User: Which surface does the binder cover? The target is a SiaC family regulatory phosphoprotein domain-containing protein from Pseudogulbenkiania, possibly just one domain of it.

Target sequence: MAEAFGQPGPAPAAVIVLQQRHSTLAGFTTLPRDRPMLSPALPVARPDFYLAPGAATPEVDFRFHSGRLLLRGVSCPEDAAAFYDRLFRPLTPYLAGLDHGEVALTLALTRLDADSANQLLTLADLLNNAQAKGSRVHCHVFHDEDDARLQAFHRVLAHEFPGLLAAPLAQVA

Starting minibinder, 78 residues: MGYKPLTEEERKELEELIKKLENMTDEELENYPFGEIPEKIRYRLFYIRFFGPSSDFMSERLKNFIEIYFKAFLEAKQ

Here is the predicted structure of the unmutated complex.
């Protein structure tokens, strides 16, 4: 499996866009090698993070225990930086604690304003950095194929982060 | 700070391109070779068209030409 143009200061027209180990004690520690694949590969999971969809904010379903992240619906919050900061706070330490993990983000947005798009580029950059450190990270994008804004976002995202959206087939509605 | 996809030189190149396009006639824009714009700058132009700040650096006229080109670009990619 399918999200910063930051701009630190000048904002001319061209400034575009924009923020377990397992402890195995009790008597079942035998293995062909020293450790079962499952036991040492999973750190202590961080609590999953969920926000219900609002009128102008997407459903957020970050299942950190399984590496499945979802943003779905409308993203046009009054203060996009404040909304997405709520996501980055649990996401950042989760990604920092990954050691060759697996993460899949699904973006299934139906509307996207400019401030949210900037925040999603920051989110995508966080995922890209985790991929660069050795984790298997994918981003899958779903949207109405006739929506020119979402198409433009998808194409820009794929261009900026080709390793995240490396599927050769373009998203189909 | 947030994600910054362009260097200072690339930002200047994009600014100069937008100024140049804004000064063209409709006939000049219709014949402008958008496909020859460096790929990174071209995707930035698409992004600004759809997600640029509300203090808009592009006229509605230029936005319309860029959207027409973007749609043709999508058809060519199939």
């Amino acid at each position: 499996m399918a999200e910063a143009f930051g701009q630190p200061g000048p904002a001319p027209a061209a400034v575009i866009v924009l923020q377990q180990r397992h402890s195995t004690l009790a008597g079942f520690t035998t293995l062909p090698r020293d450790r079962p694949m499952l036991s040492p590969a999973l750190p202590v999971a961080r609590p999953d993070f969920y926000l219900a969809p609002g009128a102008a904010t997407p459903e957020v379903d970050f299942r950190f225990h399984s590496g499945r992240l979802l943003l779905r619906g409308v993203s046009c919050p009054e203060d996009a930086a404040a909304f997405y900061d709520r996501l980055f706070r649990p996401l950042t330490p989760y990604l920092a604690g990954l050691d060759h993990g697996e993460v899949a983000l699904t973006l299934a947005l139906t509307r996207l304003d400019a401030d949210s798009a900037n925040q999603l580029l920051t989110l995508a950059d966080l995922l890209n950095n985790a991929q660069a450190k050795g984790s298997r990270v994918h981003c899958h994008v779903f949207h109405d194929e006739d929506d020119a804004r979402l198409q433009a976002f998808h194409r820009v995202l794929a261009h900026e982060f080709p390793g995240l959206l490396a599927a050769p087939l373009a998203q189909v509605a | 700070m947030g994600y910054k996809p362009l260097t200072e030189e690339e930002r200047k190149e994009l600014e100069e391109l937008i100024k140049k396009l804004e000064n063209m006639t409709d006939e000049e824009l219709e014949n402008y070779p958008f496909g020859e714009i460096p790929e990174k700058i071209r995707y930035r132009l698409f992004y600004i068209r759809f997600f640029g700040p509300s203090s808009d650096f592009m006229s509605e006229r230029l936005k319309n030409f860029i959207e027409i080109y973007f749609k043709a670009f999508l058809e060519a990619k199939q």

Expert: It covers a mostly helical surface formed by two stretches of the target, roughly L112 to D125 and A148 to F161. Alanines, leucines and phenylalanines lie there among polar residues such as N118, R155 and E160. The binder meets them with its third and fourth helices and its N-terminal loop. Every structure and effect on binding here comes from a prediction model's assessment of the interface, and none is measured.

User: The first design changes the binder's Y to F at position 3, Y to L at 47 and I to L at 48. What happens?

Expert: Y3, in the loop, rests on target L121, D125 and F161 and hydrogen-bonds to E160. Y47, in helix 3, contacts target A117, L121 and V156 and hydrogen-bonds to N118. I48 has no steady contact. The design ranks far lower than the start and has no reliable pose. Losing both tyrosine hydroxyls and one ring may contribute, but the edits cannot be separated.

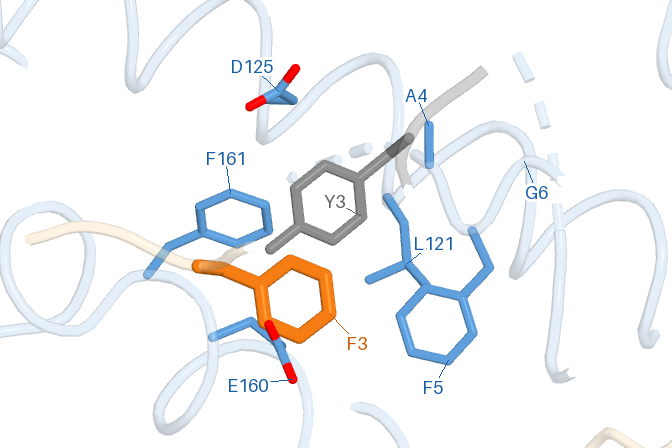
Y to F at position 3, overlaid on the earlier pose near target L121, D125, E160 and F161, with the old side chain gray, the new one orange and target residues blue. Each close-up shows one of several predicted models, with close polar atoms joined by dashes; the description keeps to bonds found in a majority of the models.

User: What about F to L at position 70 with K to F at 71?

Expert: Both are in helix 4, where F70 lies against target Q151 and A152 and K71 grazes A148. The modelled interaction gets much weaker, and the binder cannot be placed confidently. Leucine may cover that patch less well than a flat ring, or the new ring at 71 may fit poorly.

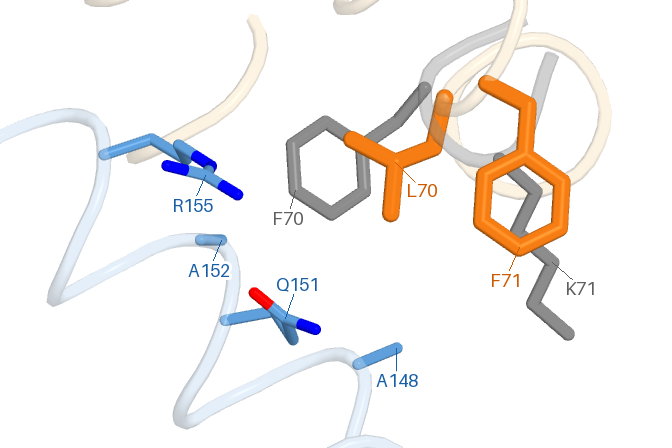
F to L at position 70 and K to F at 71, overlaid on the earlier pose near target A148, Q151 and A152.

User: And E to Q at position 39 with Y to F at 47?

Expert: E39, in helix 3, leans on target H159, while Y47 has its hydrogen bonds to N118. This pair ranks far below the start, with no dependable pose. One edit removes a charge and the other a hydroxyl, so a lost polar interaction is plausible at either site.

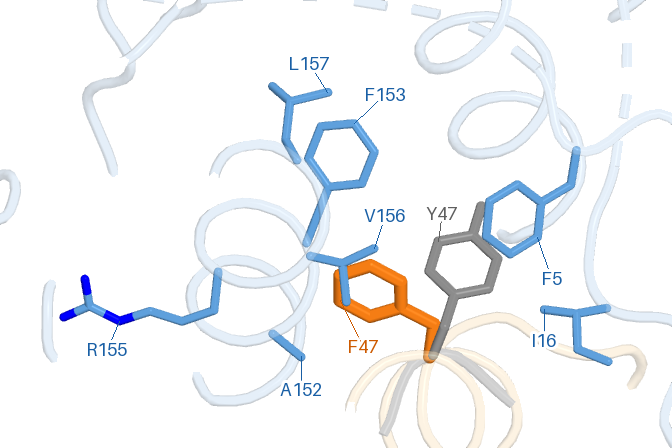
Y to F at position 47, overlaid on the earlier pose near target F153 and V156.

User: What comes of K to D at position 4, Y to W at 47 and F to Y at 57?

Expert: The loop residues K4 and F57 make no steady target contact, whereas Y47 sits among target A117, N118, L121 and V156. The design ranks higher and becomes the running best, carrying all three edits forward. The pose shifts, and W47 keeps those neighbors and a hydrogen bond to N118 while also reaching F153. D4 and Y57 stay out of steady contact. The larger ring probably fills this hydrophobic site better, though its effect is not isolated.

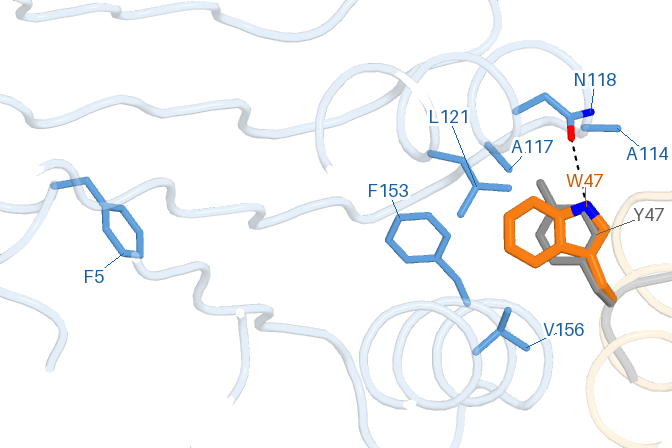
Y to W at position 47, with target A117, N118, L121, F153 and V156.

User: How does F to G at position 51, F to V at 70 and L to A at 74 compare?

Expert: F51, in helix 3, nestles among target L112, A114, A117, R149 and F153. F70 now covers target A148, Q151 and A152, and L74, in helix 4, meets Q151 and R155. The modelled interaction is far weaker than the running best's, and no pose is trustworthy. All three edits remove nonpolar bulk, probably leaving gaps, and glycine can also loosen a helix.

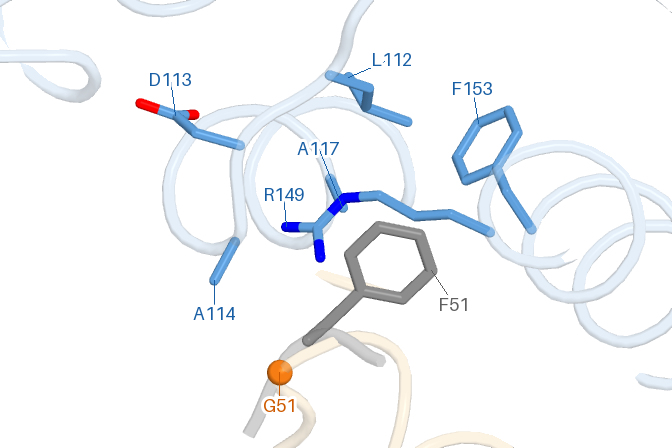
F to G at position 51, overlaid on the earlier pose near target L112, A114, A117, R149 and F153.

User: Suppose E goes to Y at position 67 and F to V at 70?

Expert: E67, in helix 4, only brushes target A148, beside F70's patch. The result ranks much lower. Y67 settles against A148, binder P5 reaches target E160, and the backbone of binder F51 hydrogen-bonds to N118, but V70 has no steady contact. Valine seems too short for the job, and the added contacts apparently do not compensate.

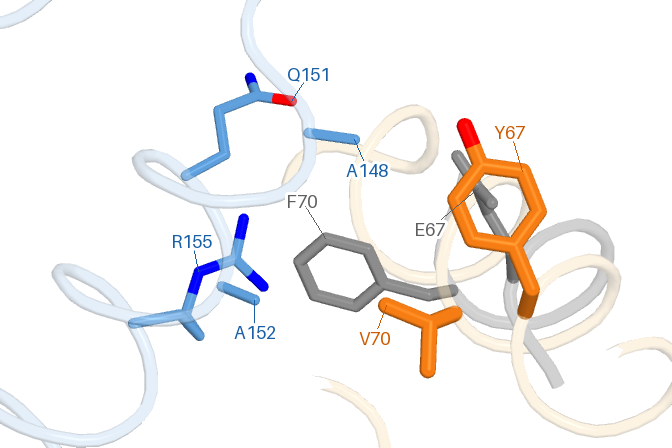
F to V at position 70 and E to Y at 67, with target A148, Q151 and A152.

User: What about Y to F at position 3 with Y to A at 43?

Expert: Y3 hydrogen-bonds to target E160 and, through its backbone, to T122, while touching L121, D125 and F161. Y43, in helix 3, spreads over target R155, V156 and H159. The modelled interaction weakens sharply, leaving the placement uncertain. Phenylalanine has no hydroxyl to offer E160 and alanine cannot span three residues, so either could be responsible.

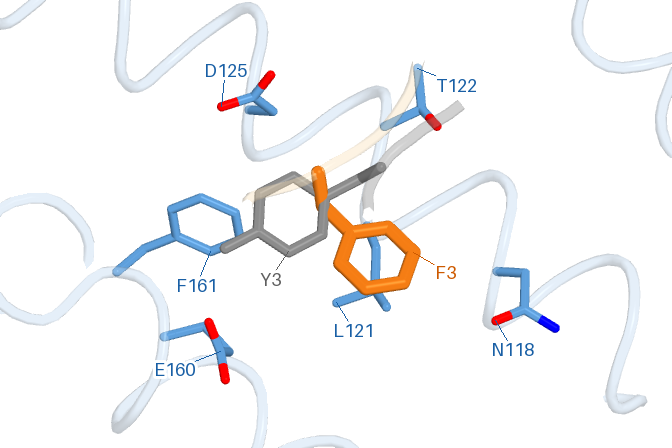
Y to F at position 3, overlaid on the earlier pose near target L121, T122 and E160.

User: And Y to A at position 43 with W to V at 47?

Expert: These rings sit one helical turn apart and share target V156, with Y43 extending to H159 and W47 to A117 and F153. The design ranks far lower and yields no convincing pose. Two small side chains probably leave the middle of the interface underfilled.

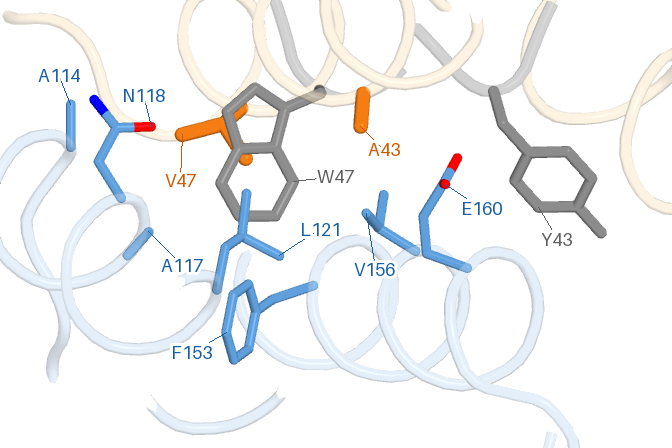
W to V at position 47 and Y to A at 43, with target A117, L121, F153 and V156.

User: What happens with G to D at position 2 and E to M at 67?

Expert: Both contacts are marginal: G2, in the loop, with target T122, and E67 with target A148. The modelled interaction gets stronger, so both edits enter the running best. D2 only skims target Q119 and T122, while M67 rests properly on A148. A flexible nonpolar chain plausibly suits alanine's methyl group better than a carboxylate does, although the two edits share the result.

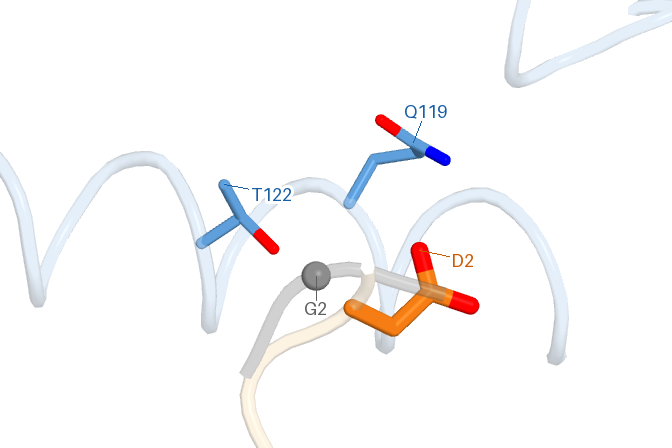
G to D at position 2, with target Q119 and T122.

User: Take Y to E at position 43, F to G at 50 and F to D at 51. How does that fare?

Expert: F50, in helix 3, lies on target A148, R149 and A152, and its backbone hydrogen-bonds to R149. Y43 covers target R155, V156 and H159, and F51 the site by L112 and F153. The design falls far down the ranking, without a settled pose. Despite the nearby arginines, acids are probably poor substitutes for rings on this partly nonpolar surface, and glycine offers no side chain.

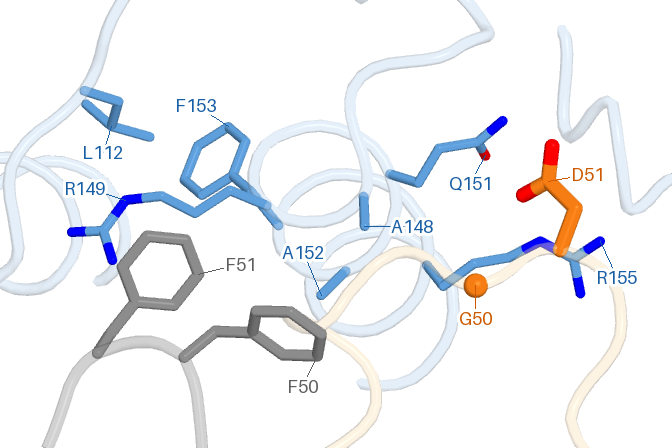
F to D at position 51 and F to G at 50, overlaid on the earlier pose near target L112, R149, A152 and F153.

User: What about E to L at position 39 and L to K at 74?

Expert: E39 touches target H159, and L74 lies along target Q151 and R155. The modelled interaction becomes much weaker, with no clear placement. Lysine could be repelled by R155, and leucine removes an acid beside H159, but neither explanation is tested alone.

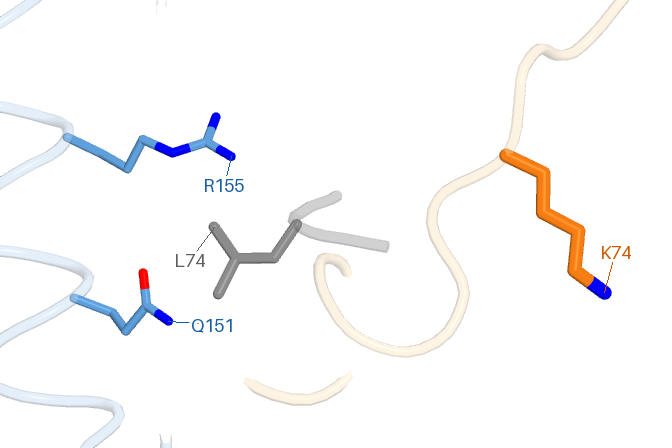
L to K at position 74, overlaid on the earlier pose near target Q151 and R155.

User: And Y to L at position 3 with F to H at 46?

Expert: Y3 contacts target L121, T122, D125 and F161 and still hydrogen-bonds to T122 and E160. F46, in helix 3, hardly reaches target V156. This design ranks far beneath the running best, and its pose is unresolved. Leucine, like phenylalanine, cannot hydrogen-bond through its side chain, though histidine at 46 might also disturb the binder's own packing.

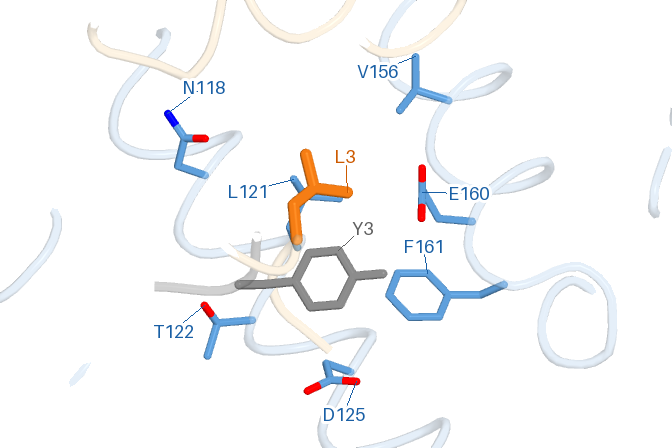
Y to L at position 3, overlaid on the earlier pose near target L121, D125, E160 and F161.

User: What follows from D to G at position 2, D to K at 4 and K to T at 40?

Expert: The first two restore starting residues. D2 skims target Q119 and T122, D4 has no steady contact, and K40, in helix 3, grazes target H159. The design ranks higher and takes over as the running best with all three edits. G2's backbone hydrogen-bonds to T122, K4 makes no steady contact, and T40 still only grazes H159. Y3 now rests on target V156 and E160 instead of D125 and F161, and W47 loses its hydrogen bond to N118. Glycine may let the loop settle differently, but these mixed changes do not clearly explain the gain.

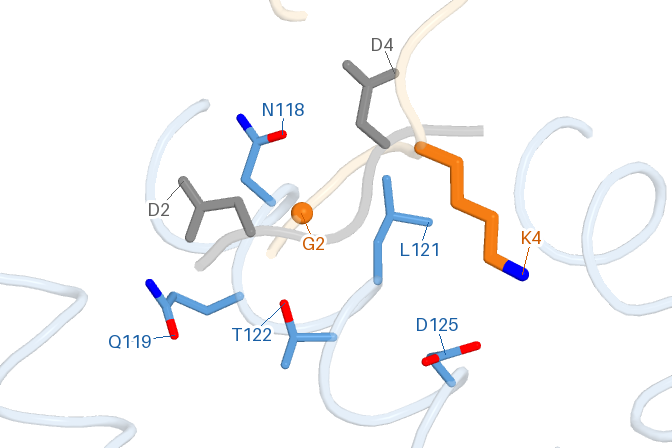
D to G at position 2 and D to K at 4, with target Q119, L121 and T122.

User: How about F to V at position 50 and K to Q at 77?

Expert: F50 covers target A148, R149 and A152, while K77, in helix 4, just reaches target R155. The modelled interaction gets far weaker, and no pose is reliable. Valine is the likelier cause, since it covers less surface and is less favorable in a helix, but the other edit could contribute.

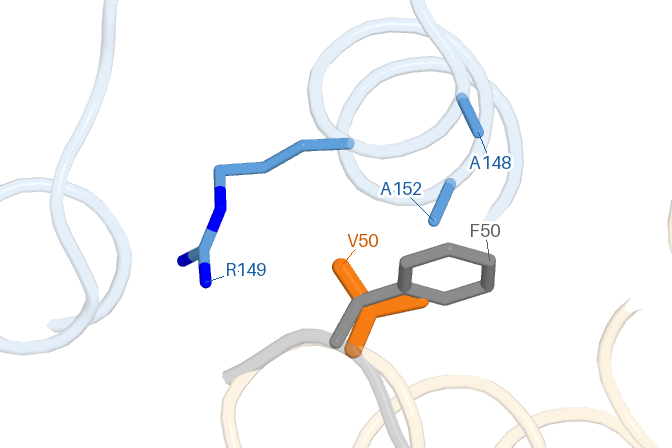
F to V at position 50, with target A148, R149 and A152.

User: And K to S at position 4, E to Q at 39 and F to Y at 70?

Expert: K4 has no steady contact, E39 meets target H159, and F70 sits on target A148, Q151 and A152. The ranking drops steeply, with the binder's position left in doubt. A hydroxyl may fit poorly at 70, but this is also another design that loses the acid at 39.

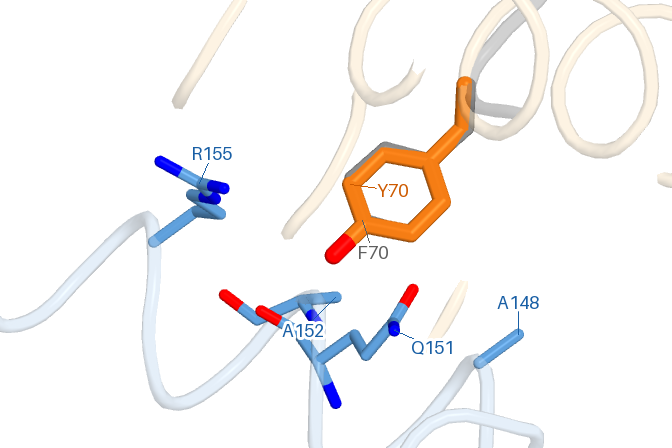
F to Y at position 70, overlaid on the earlier pose near target A148, Q151 and A152.

User: What about W to F at position 47 with F to M at 51?

Expert: W47 touches target A117, N118, L121, F153 and V156, and F51 shares A117 and F153 while reaching L112, A114 and R149. The modelled interaction is much weaker and lacks a credible pose. Both replacements are nonpolar, which suggests that size and shape matter as well as hydrophobicity.

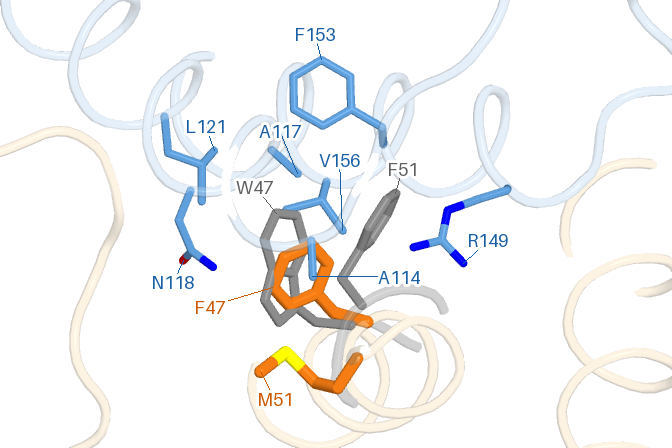
W to F at position 47 and F to M at 51, overlaid on the earlier pose near target A114, A117, F153 and V156.

User: What does M to L at position 1 with L to R at 74 do?

Expert: M1, in the loop, brushes target T122, and L74 rests against target Q151 and R155. The design ranks far lower. Yet L1 contacts T122 more fully, and R74 keeps both neighbors, adding a hydrogen bond to Q151 and a backbone one to R155. The contacts do not explain the drop, though a positive charge beside R155 would fit the lysine result too.

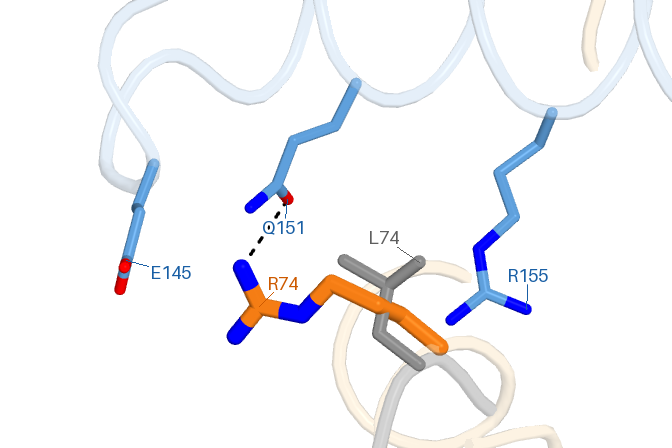
L to R at position 74, with target E145, Q151 and R155.

User: Which design is best overall, and what does this target want from a binder?

Expert: The best comes from the edits at positions 2, 4 and 40. It ranks far higher than the start and has a confident predicted interface. Its net edits are K to T at position 40, Y to W at 47, F to Y at 57 and E to M at 67.

Final sequence: MGYKPLTEEERKELEELIKKLENMTDEELENYPFGEIPETIRYRLFWIRFFGPSSDYMSERLKNFIMIYFKAFLEAKQ

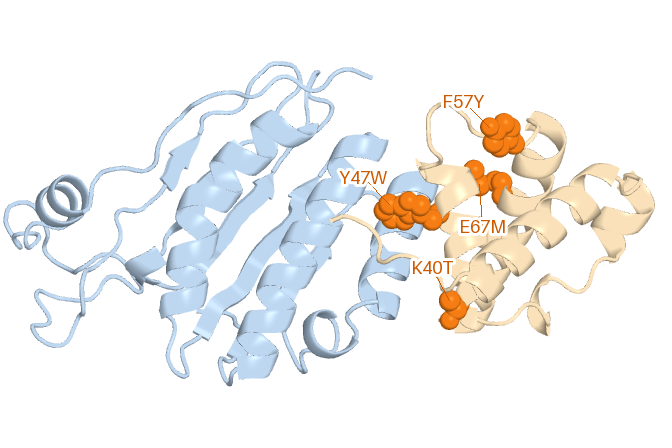
The final complex, with the target pale blue, the binder pale orange and side chains that differ from the start as orange spheres.

The predictions favor an aromatic face on the binder's helix 3: Y43 over target R155, V156 and H159, W47 among A117, L121, F153 and V156, F50 on A148, R149 and A152, and F51 by L112, A114 and F153. On helix 4 they favor nonpolar side chains, with M67 and F70 by target A148 and L74 along Q151 and R155. At the edges, they favor Y3 hydrogen-bonding to target E160, G2's backbone meeting T122, and E39 beside H159.

They disfavor shrinking the rings or swapping them for acids, dropping the hydroxyl at 3 or the acid at 39, and placing a positive charge at 74. Since every design combines edits, these preferences are inferences, and extra contacts alone do not ensure a stronger modelled interaction.